# Side-chain swaps in a minibinder against a Segatella copri response regulator

The target was a response regulator transcription factor from Segatella copri, possibly a single domain of the full protein.

Target sequence: MLADLKDEEKDMAVNLLSRLRPEQQQNILERAAEQLKTSELSKKAWDLVCADLTNSERVICQMVLEGKMLKEICNELNKSESNITSQRSHIRKKLNMDRKDDLRRELEKRFYEARNSLEA

Starting binder, 83 residues: GIDEVLRALGGTREQRREVLAAAGRLLLAEQRQRRVERELRRAEREGAPKERIDDLLSEAYRVMRRIERLMRFIVESMPRMAA

Folding the sequences together gives this model.
Amino acid sequence: MLADLKDEEKDMAVNLLSRLRPEQQQNILERAAEQLKTSELSKKAWDLVCADLTNSERVICQMVLEGKMLKEICNELNKSESNITSQRSHIRKKLNMDRKDDLRRELEKRFYEARNSLEA
Amino acid sequence: GIDEVLRALGGTREQRREVLAAAGRLLLAEQRQRRVERELRRAEREGAPKERIDDLLSEAYRVMRRIERLMRFIVESMPRMAA
């Protein structure tokens, strides 16, 4: 039976940390704990923002948040500009966006607000 | 000191430099996050225009994601250096 890799990695991390001064150890441990919590909260926040979106629409939103432009999205997804533009319109409607609002900025705003609400 | 922290993390010289650089960038990003949050609270209190508040919210998002990426990199790099 292979050894439990989580236990071995934990042992190695503890050995590494034990070589540091107490304040260094505490700082690293606090950041590691925050990383695990932050990752889970970000997953939950993204699920809240995208609750009514299809899987295809979620992928488009992720590309928009990465700063990808329409042509780039079309090329990566192998879809027409008409198709992507139609999906962006559906996303905007599902998010109840005003016609003037920018999709990338709206997604950024909603994600930040969702993250804050989960931390409260 | 700094040399002791680098050696305690293990790994190659380049791996240690990358982790230290990421830690420095993390500290700077955390300072920026606190500044953006203060500016956001002030803007909301003073009734700033929607465009200003939306700009601050977008920056808060980007800084938060940067912090998350830096923390993940640092935490994930330690087991590789110990191996």

The site was mostly helical, combining hydrophobic target residues (L20, I28, F111, Y112) with polar ones (Q35, S42) and charged ones (R31, R105, E108, R115). The binder met it chiefly through its third helix. All structures and effects described here are model predictions, plausible but untested by experiment. Each step altered the reference, meaning the best design up to that point.

## Step 1: L26I/L27N/V75E

The predicted interaction between the target and the L26I/L27N/V75E variant suffered greatly, and no reliable pose emerged. L26 had only grazed target R31 and L27 had no steady partner, whereas V75 had rested against target A32 and Q35. A charge may have been poorly accommodated there.

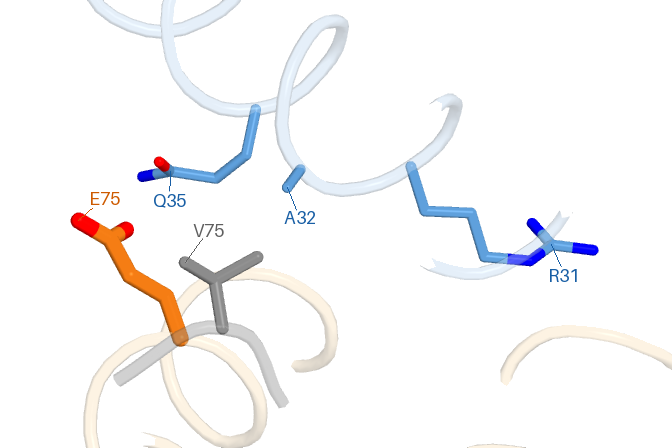
V75E near target R31, A32 and Q35, overlaid on the earlier pose, with the old side chain gray, the new one orange and target residues blue. Dashes in these pictures mark polar contacts in a single prediction; the discussion ignores those that don't recur across predictions.

## Step 2: A8L/E68A/R72M

Given A8L/E68A/R72M, the binder was expected to bind far worse, and could not be placed confidently. A8 had contacted target L20, and R72 target Q35. E68 had lain against target T38, hydrogen-bonded to S42 and formed a salt bridge with R115; alanine could supply neither polar bond.

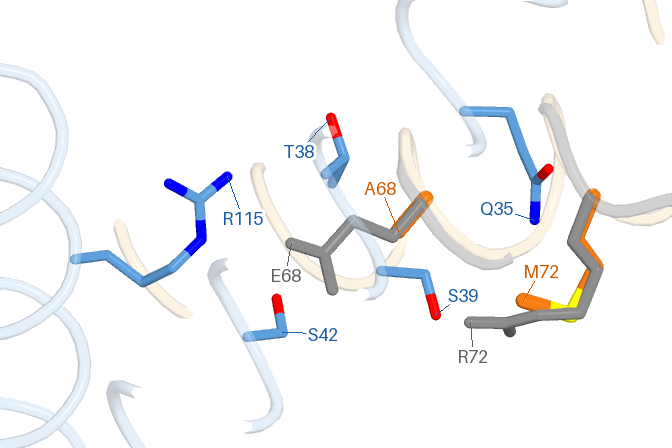
E68A and R72M on the earlier pose, near target Q35, T38, S42 and R115.

## Step 3: E30Q/S58F/Y61I

The E30Q/S58F/Y61I swaps severely compromised predicted affinity, leaving the pose uncertain. They removed the charge that paired with target R31, the hydroxyl bonded to target E108, and the ring lying against target L65, E108 and F111. Any of these losses could have contributed.

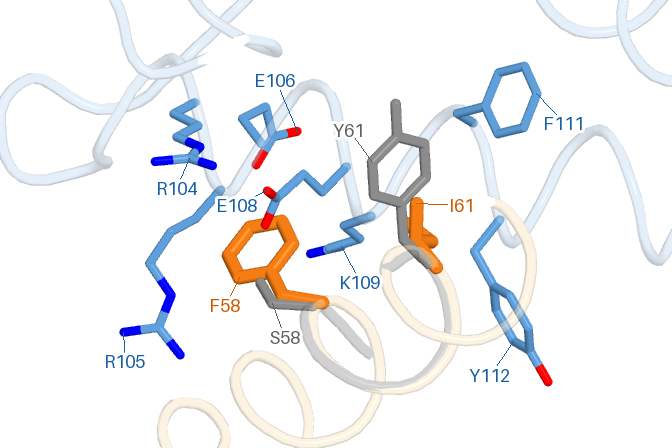
Y61I and S58F on the earlier pose, near target R105, E108 and F111.

## Step 4: E51Y/M78V/A82L

For binding to the target, E51Y/M78V/A82L was computed to be unfavorable. None of the new side chains made steady contact. E51 and A82 had merely brushed target R105 and M12, so the clearest loss was M78's contact with target I28, which the shorter valine perhaps could not reach.

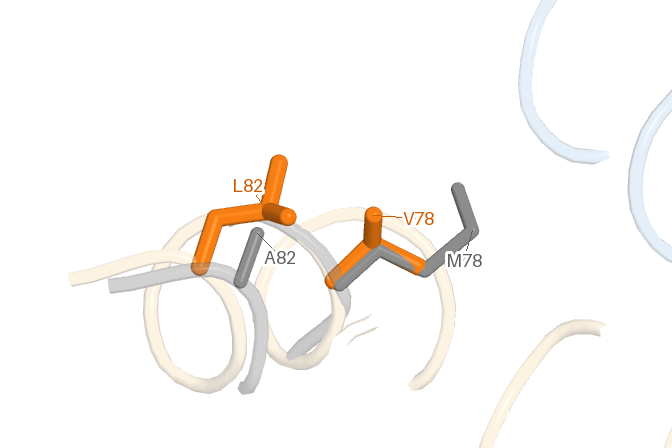
A82L and M78V, with the old binder overlaid on the new pose and no target residue close enough to draw.

## Step 5: G1A/E37T/R72M

Carrying G1A/E37T/R72M, the binder was greatly impaired in predicted binding and had no dependable pose. G1 had lacked a steady partner, and E37 had only skimmed target Y112. Suspicion therefore fell on R72, since methionine lacks the polar tip that might suit the amide of target Q35.

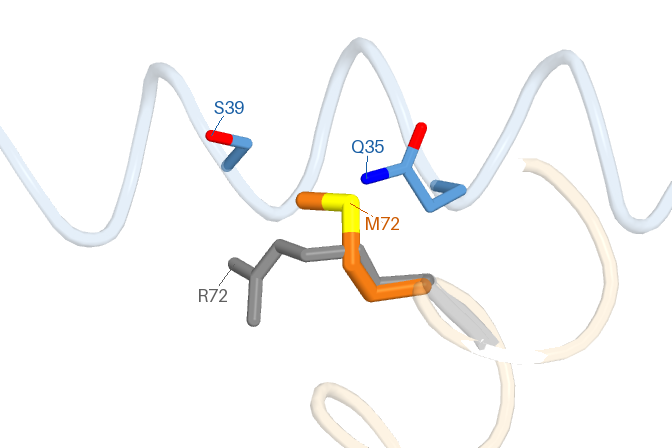
R72M on the earlier pose, beside target Q35 and S39.

## Step 6: A8V/L40Q/R72P

Modelled engagement of the target by the A8V/L40Q/R72P variant waned sharply, and its placement was unresolved. A8 had met target L20, while L40 had lightly touched target Y112. Proline removed the arginine beside target Q35 and, lacking a backbone amide hydrogen, may also have distorted the third helix.

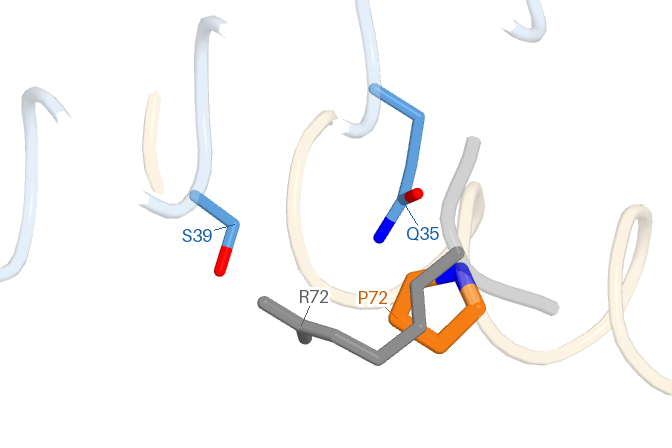
R72P on the earlier pose, beside target Q35 and S39.

## Step 7: L9F/M78V/A82F

The computed interaction between the target and the L9F/M78V/A82F variant suffered. F82 found target L29, A32 and A33, but F9 lost leucine's faint contact with target L16, and V78 again missed target I28. The new aromatic contact apparently did not compensate.

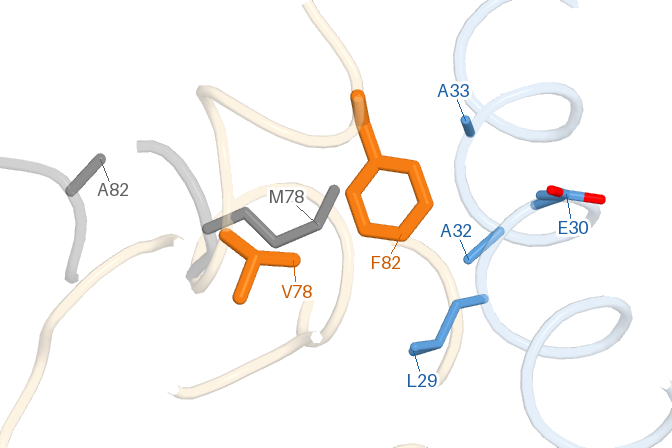
A82F and M78V near target L29, A32 and A33, with the old binder overlaid on the new pose.

## Step 8: E30K/E37P/R72K

With E30K/E37P/R72K, the binder was predicted to bind much worse, without a trustworthy pose. Lysine kept a positive charge beside target Q35. However, E30K reversed the charge that had paired with target R31, and E37P put proline into the second helix near target Y112, either of which could have been disruptive.

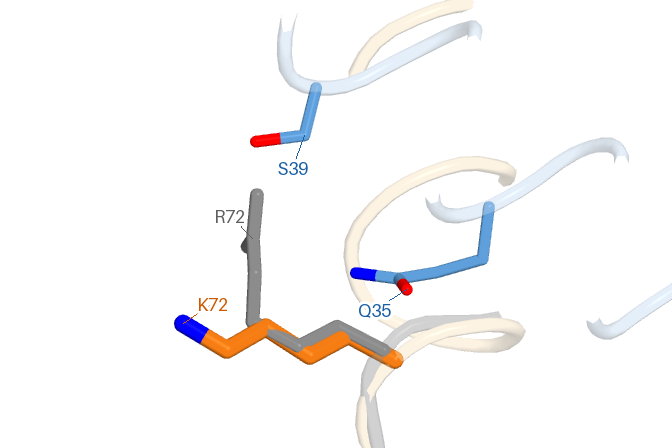
R72K on the earlier pose, beside target Q35 and S39.

## Step 9: E37Y/Y61K/E68S

The E37Y/Y61K/E68S swaps heavily compromised modelled affinity, and no convincing complex formed. E37Y added bulk near target Y112, and Y61K brought charge toward the hydrophobic target L65 and F111. Serine at 68 could not replace the salt bridge to target R115 and was probably too short to reach target S42.

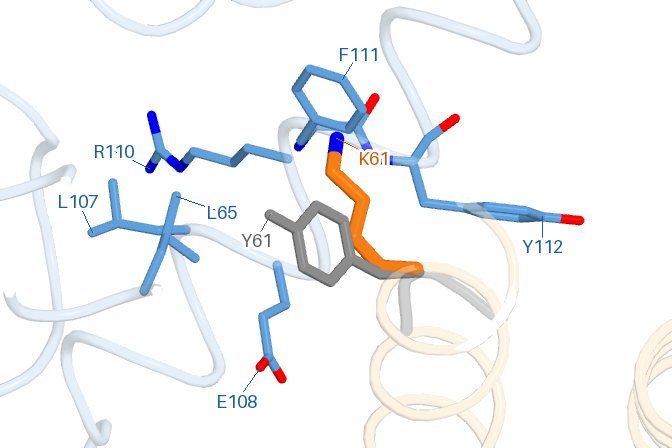
Y61K on the earlier pose, near target L65, E108, F111 and Y112.

## Step 10: L40V/R72E/V75I

L40V/R72E/V75I was predicted to be highly unfavorable for binding, with no settled pose. L40 had been marginal to target Y112, but R72 and V75 had both rested on target Q35. Reversing one's charge while enlarging the other may have upset that shared contact.

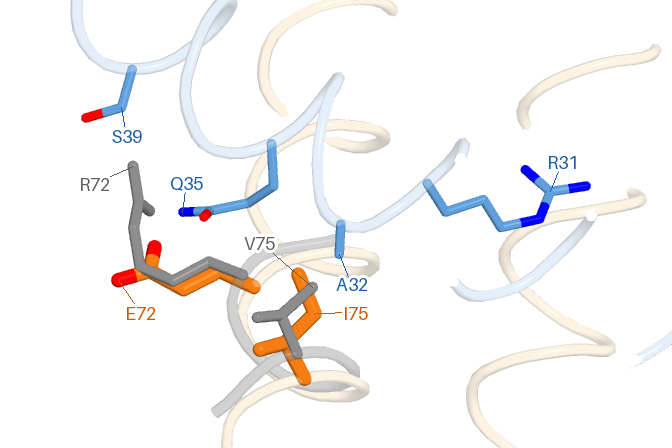
V75I and R72E on the earlier pose, near target R31, A32 and Q35.

## Step 11: V5I/Y61G/A82G

Carrying V5I/Y61G/A82G, the binder was greatly improved in predicted binding and became the reference. The pose shifted: I5 met target L29, where valine had met Q24, and binder E14 and R17 gained polar bonds to target K10 and the backbone of D7, respectively. G82 made no steady contact, and G61 only grazed target E108, F111 and Y112.

Removing the tyrosine may have let the helix settle differently, which the bulkier isoleucine and lysine might not have allowed, although no swap was tested alone.

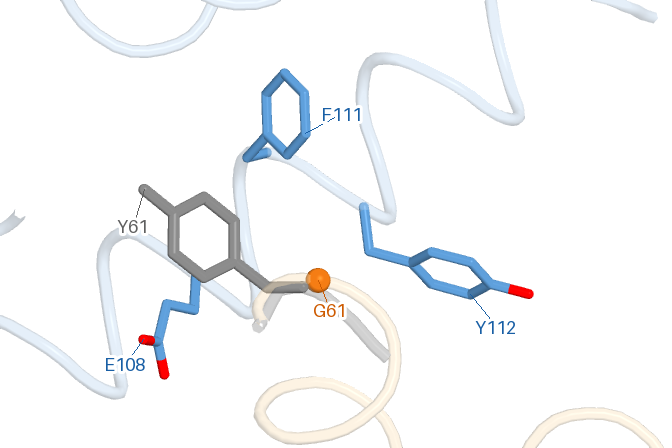
Y61G near target E108, F111 and Y112, with the old binder overlaid on the new pose.

## Step 12: E39Q/L57A/E68D

Predicted engagement of the target by the E39Q/L57A/E68D variant waned. Position 39 remained without a steady partner. D68 kept the hydrogen bond to target S42 and added a salt bridge to R115, and L40 gained contact with target Y112. However, A57 retained only target K109, losing leucine's contacts with Y112 and E113, and the bonds to target K10 and D7 vanished. These losses presumably outweighed the gains.

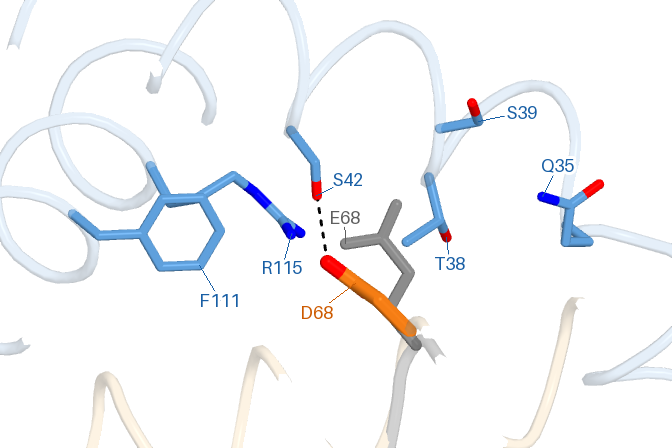
E68D near target T38, S42 and R115.

## Step 13: I2L/L57A/G61Y

The modelled interaction between the target and the I2L/L57A/G61Y variant suffered badly, and the pose became unreliable. I2 had nestled against target L17, Q25 and L29. Since L57A had still permitted a pose in step 12, the restored tyrosine was a plausible obstacle near target F111, though the swaps could not be separated.

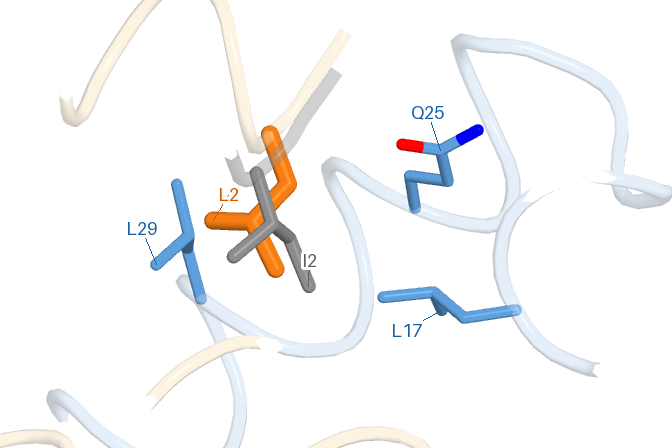
I2L near target L17, Q25 and L29.

## Step 14: I2L/L27K/R65M

Given I2L/L27K/R65M, the binder was expected to bind better, and this variant became the reference. R65 had lain against target W46, L65 and F111, bonding to the L65 backbone and E108 but sitting near the like-charged R104. M65 kept the hydrophobic contacts and lay against target E108; an uncharged side chain plausibly suited this largely nonpolar patch.

The pose moved again. L2 reached target R31, and I5 met target Q24, N27 and I28. K27 gave up leucine's contacts with target L16 and L20, and the bonds to target K10 and D7 were lost, so those were evidently dispensable.

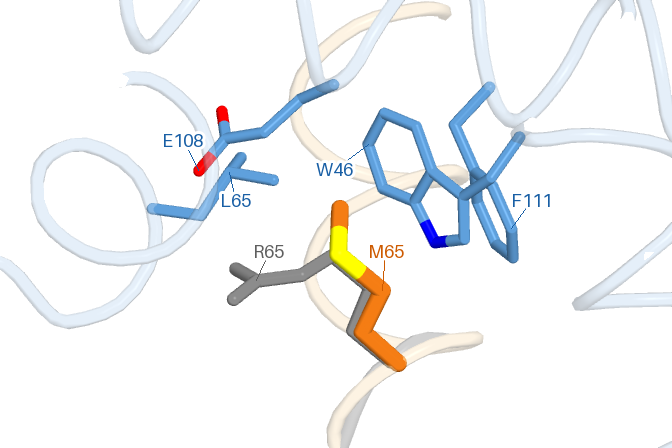
R65M near target W46, L65, E108 and F111, with the old binder overlaid on the new pose.

## Step 15: E4Q/L57F/E68K

The E4Q/L57F/E68K swaps drastically compromised computed affinity, leaving no credible pose. E4 had only brushed target R21 and Q24. Phenylalanine may have crowded L57's place against target K109 and Y112, while lysine replaced the acid bonded to target S42 with a positive charge near target R115.

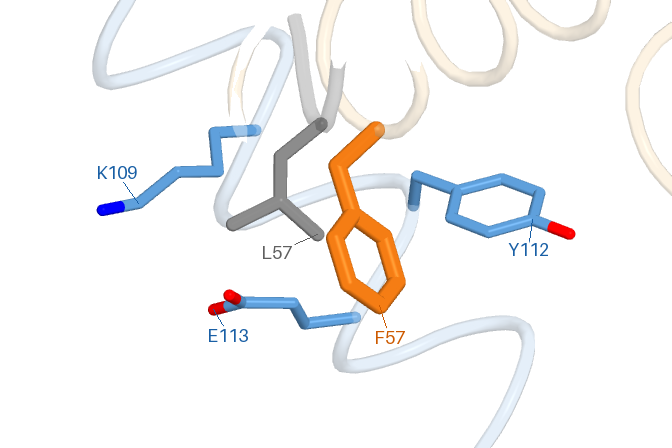
L57F near target K109, Y112 and E113.

## Step 16: I5V/E68R/M78K

Toward this target, I5V/E68R/M78K was modelled as strongly unfavorable, and the binder's position was uncertain. I5V trimmed the side chain touching target Q24, N27 and I28, and M78K brought charge to that same hydrophobic I28. Arginine, like lysine, could not accept a hydrogen bond from target S42.

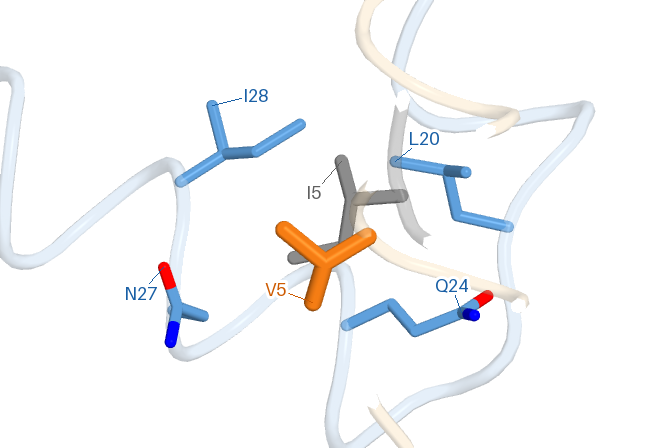
I5V on the earlier pose, near target Q24, N27 and I28.

## Step 17: E30Y/S58D/E68N

Carrying E30Y/S58D/E68N, the binder was severely impaired in predicted binding and lacked a reliable pose. E30Y removed a charge lying near the similarly acidic target E34. However, S58D set an acid against target E108, serine's former hydrogen-bond partner, and E68N neutralized the residue bonded to target S42; either could have been costly.

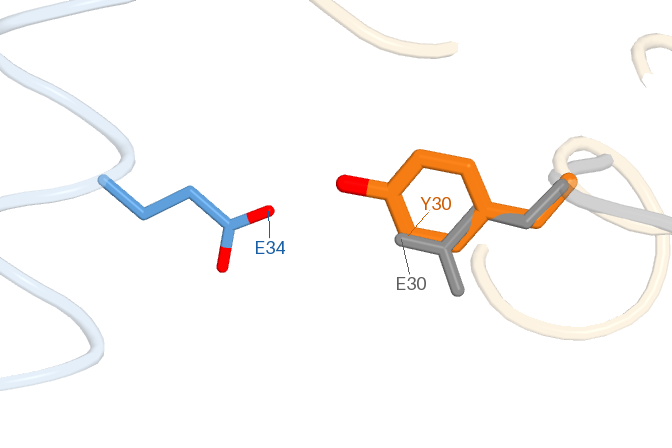
E30Y on the earlier pose, beside target E34.

## Step 18: L2E/E37K/D55Y

Computed engagement of the target by the L2E/E37K/D55Y variant waned steeply. E2 formed a salt bridge with target R31, and E30 left the vicinity of target E34. However, K37 lost glutamate's hydrogen bond to target Y112, and Y55 touched target R105 without aspartate's salt bridge. S58 also lost its bond to target E108, and R62 neared the like-charged target R104. Erosion of this polar network probably outweighed the new ion pair.

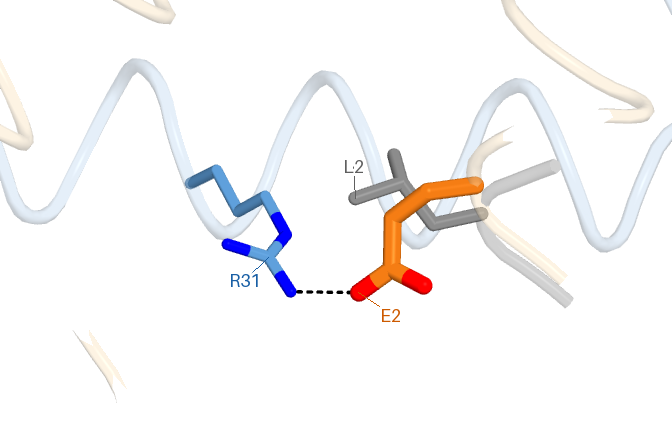
L2E beside target R31.

## Step 19: Q33W/D54E/L57W

The predicted interaction between the target and the Q33W/D54E/L57W variant suffered greatly. Local contacts grew: W33 lay against target Y112, E54 paired with target R105 as well as K109, and W57 added target E113 to K109 and Y112. Yet the pose shifted, separating L2 from target R31 and I5 from target N27. The tryptophans may have displaced the binder, but the contacts did not fully explain so large a decline.

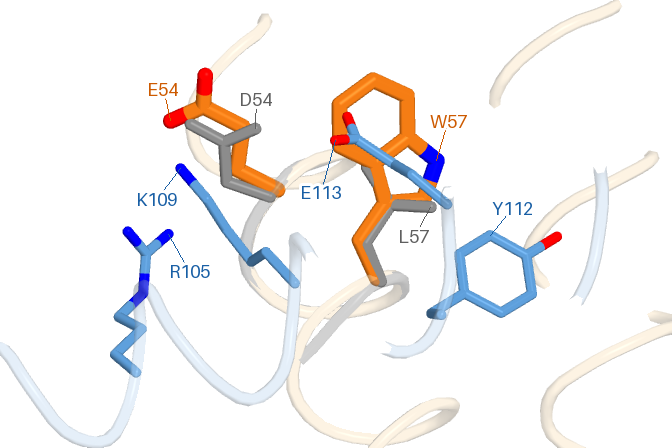
L57W and D54E near target R105, K109, Y112 and E113.

## The resulting design

The best design came from step 14 and carried I2L/V5I/L27K/Y61G/R65M/A82G. It was predicted to bind far better than the start, with a confidently modelled interface.

Final sequence: GLDEILRALGGTREQRREVLAAAGRLKLAEQRQRRVERELRRAEREGAPKERIDDLLSEAGRVMMRIERLMRFIVESMPRMGA

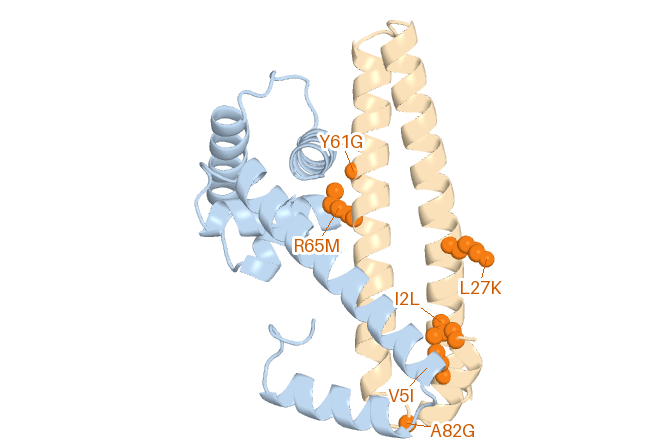
The final complex, with the target pale blue, the binder pale orange and side chains differing from the start as orange spheres.

## What the target wants from a binder

Because swaps came in groups, preferences at single positions remained inferences. The predictions favored a hydrophobic face on the third helix: L57, A60, M64 and M65 covering target W46, L65, F111 and Y112, with glycine at 61. Further along, M71, R72 and V75 gathered around target Q35, and the long M78 reached target I28. The first helix contributed aliphatic residues at 2, 5 and 9, against target R31, I28 and L20, respectively.

Around these, the predictions favored complementary polar groups: acids at 54 and 55 for target K109 and R105, serine at 58 and arginine at 62 for target E108, and glutamates at 37 and 68 for target Y112 and S42.

They disfavored variants with proline in the second or third helix, alanine or aromatics at 57, large residues at 61, a non-acidic residue at 68, charge at 75 or 78, or any tested replacement of R72. Added local contacts did not ensure better predicted binding when contacts elsewhere were lost.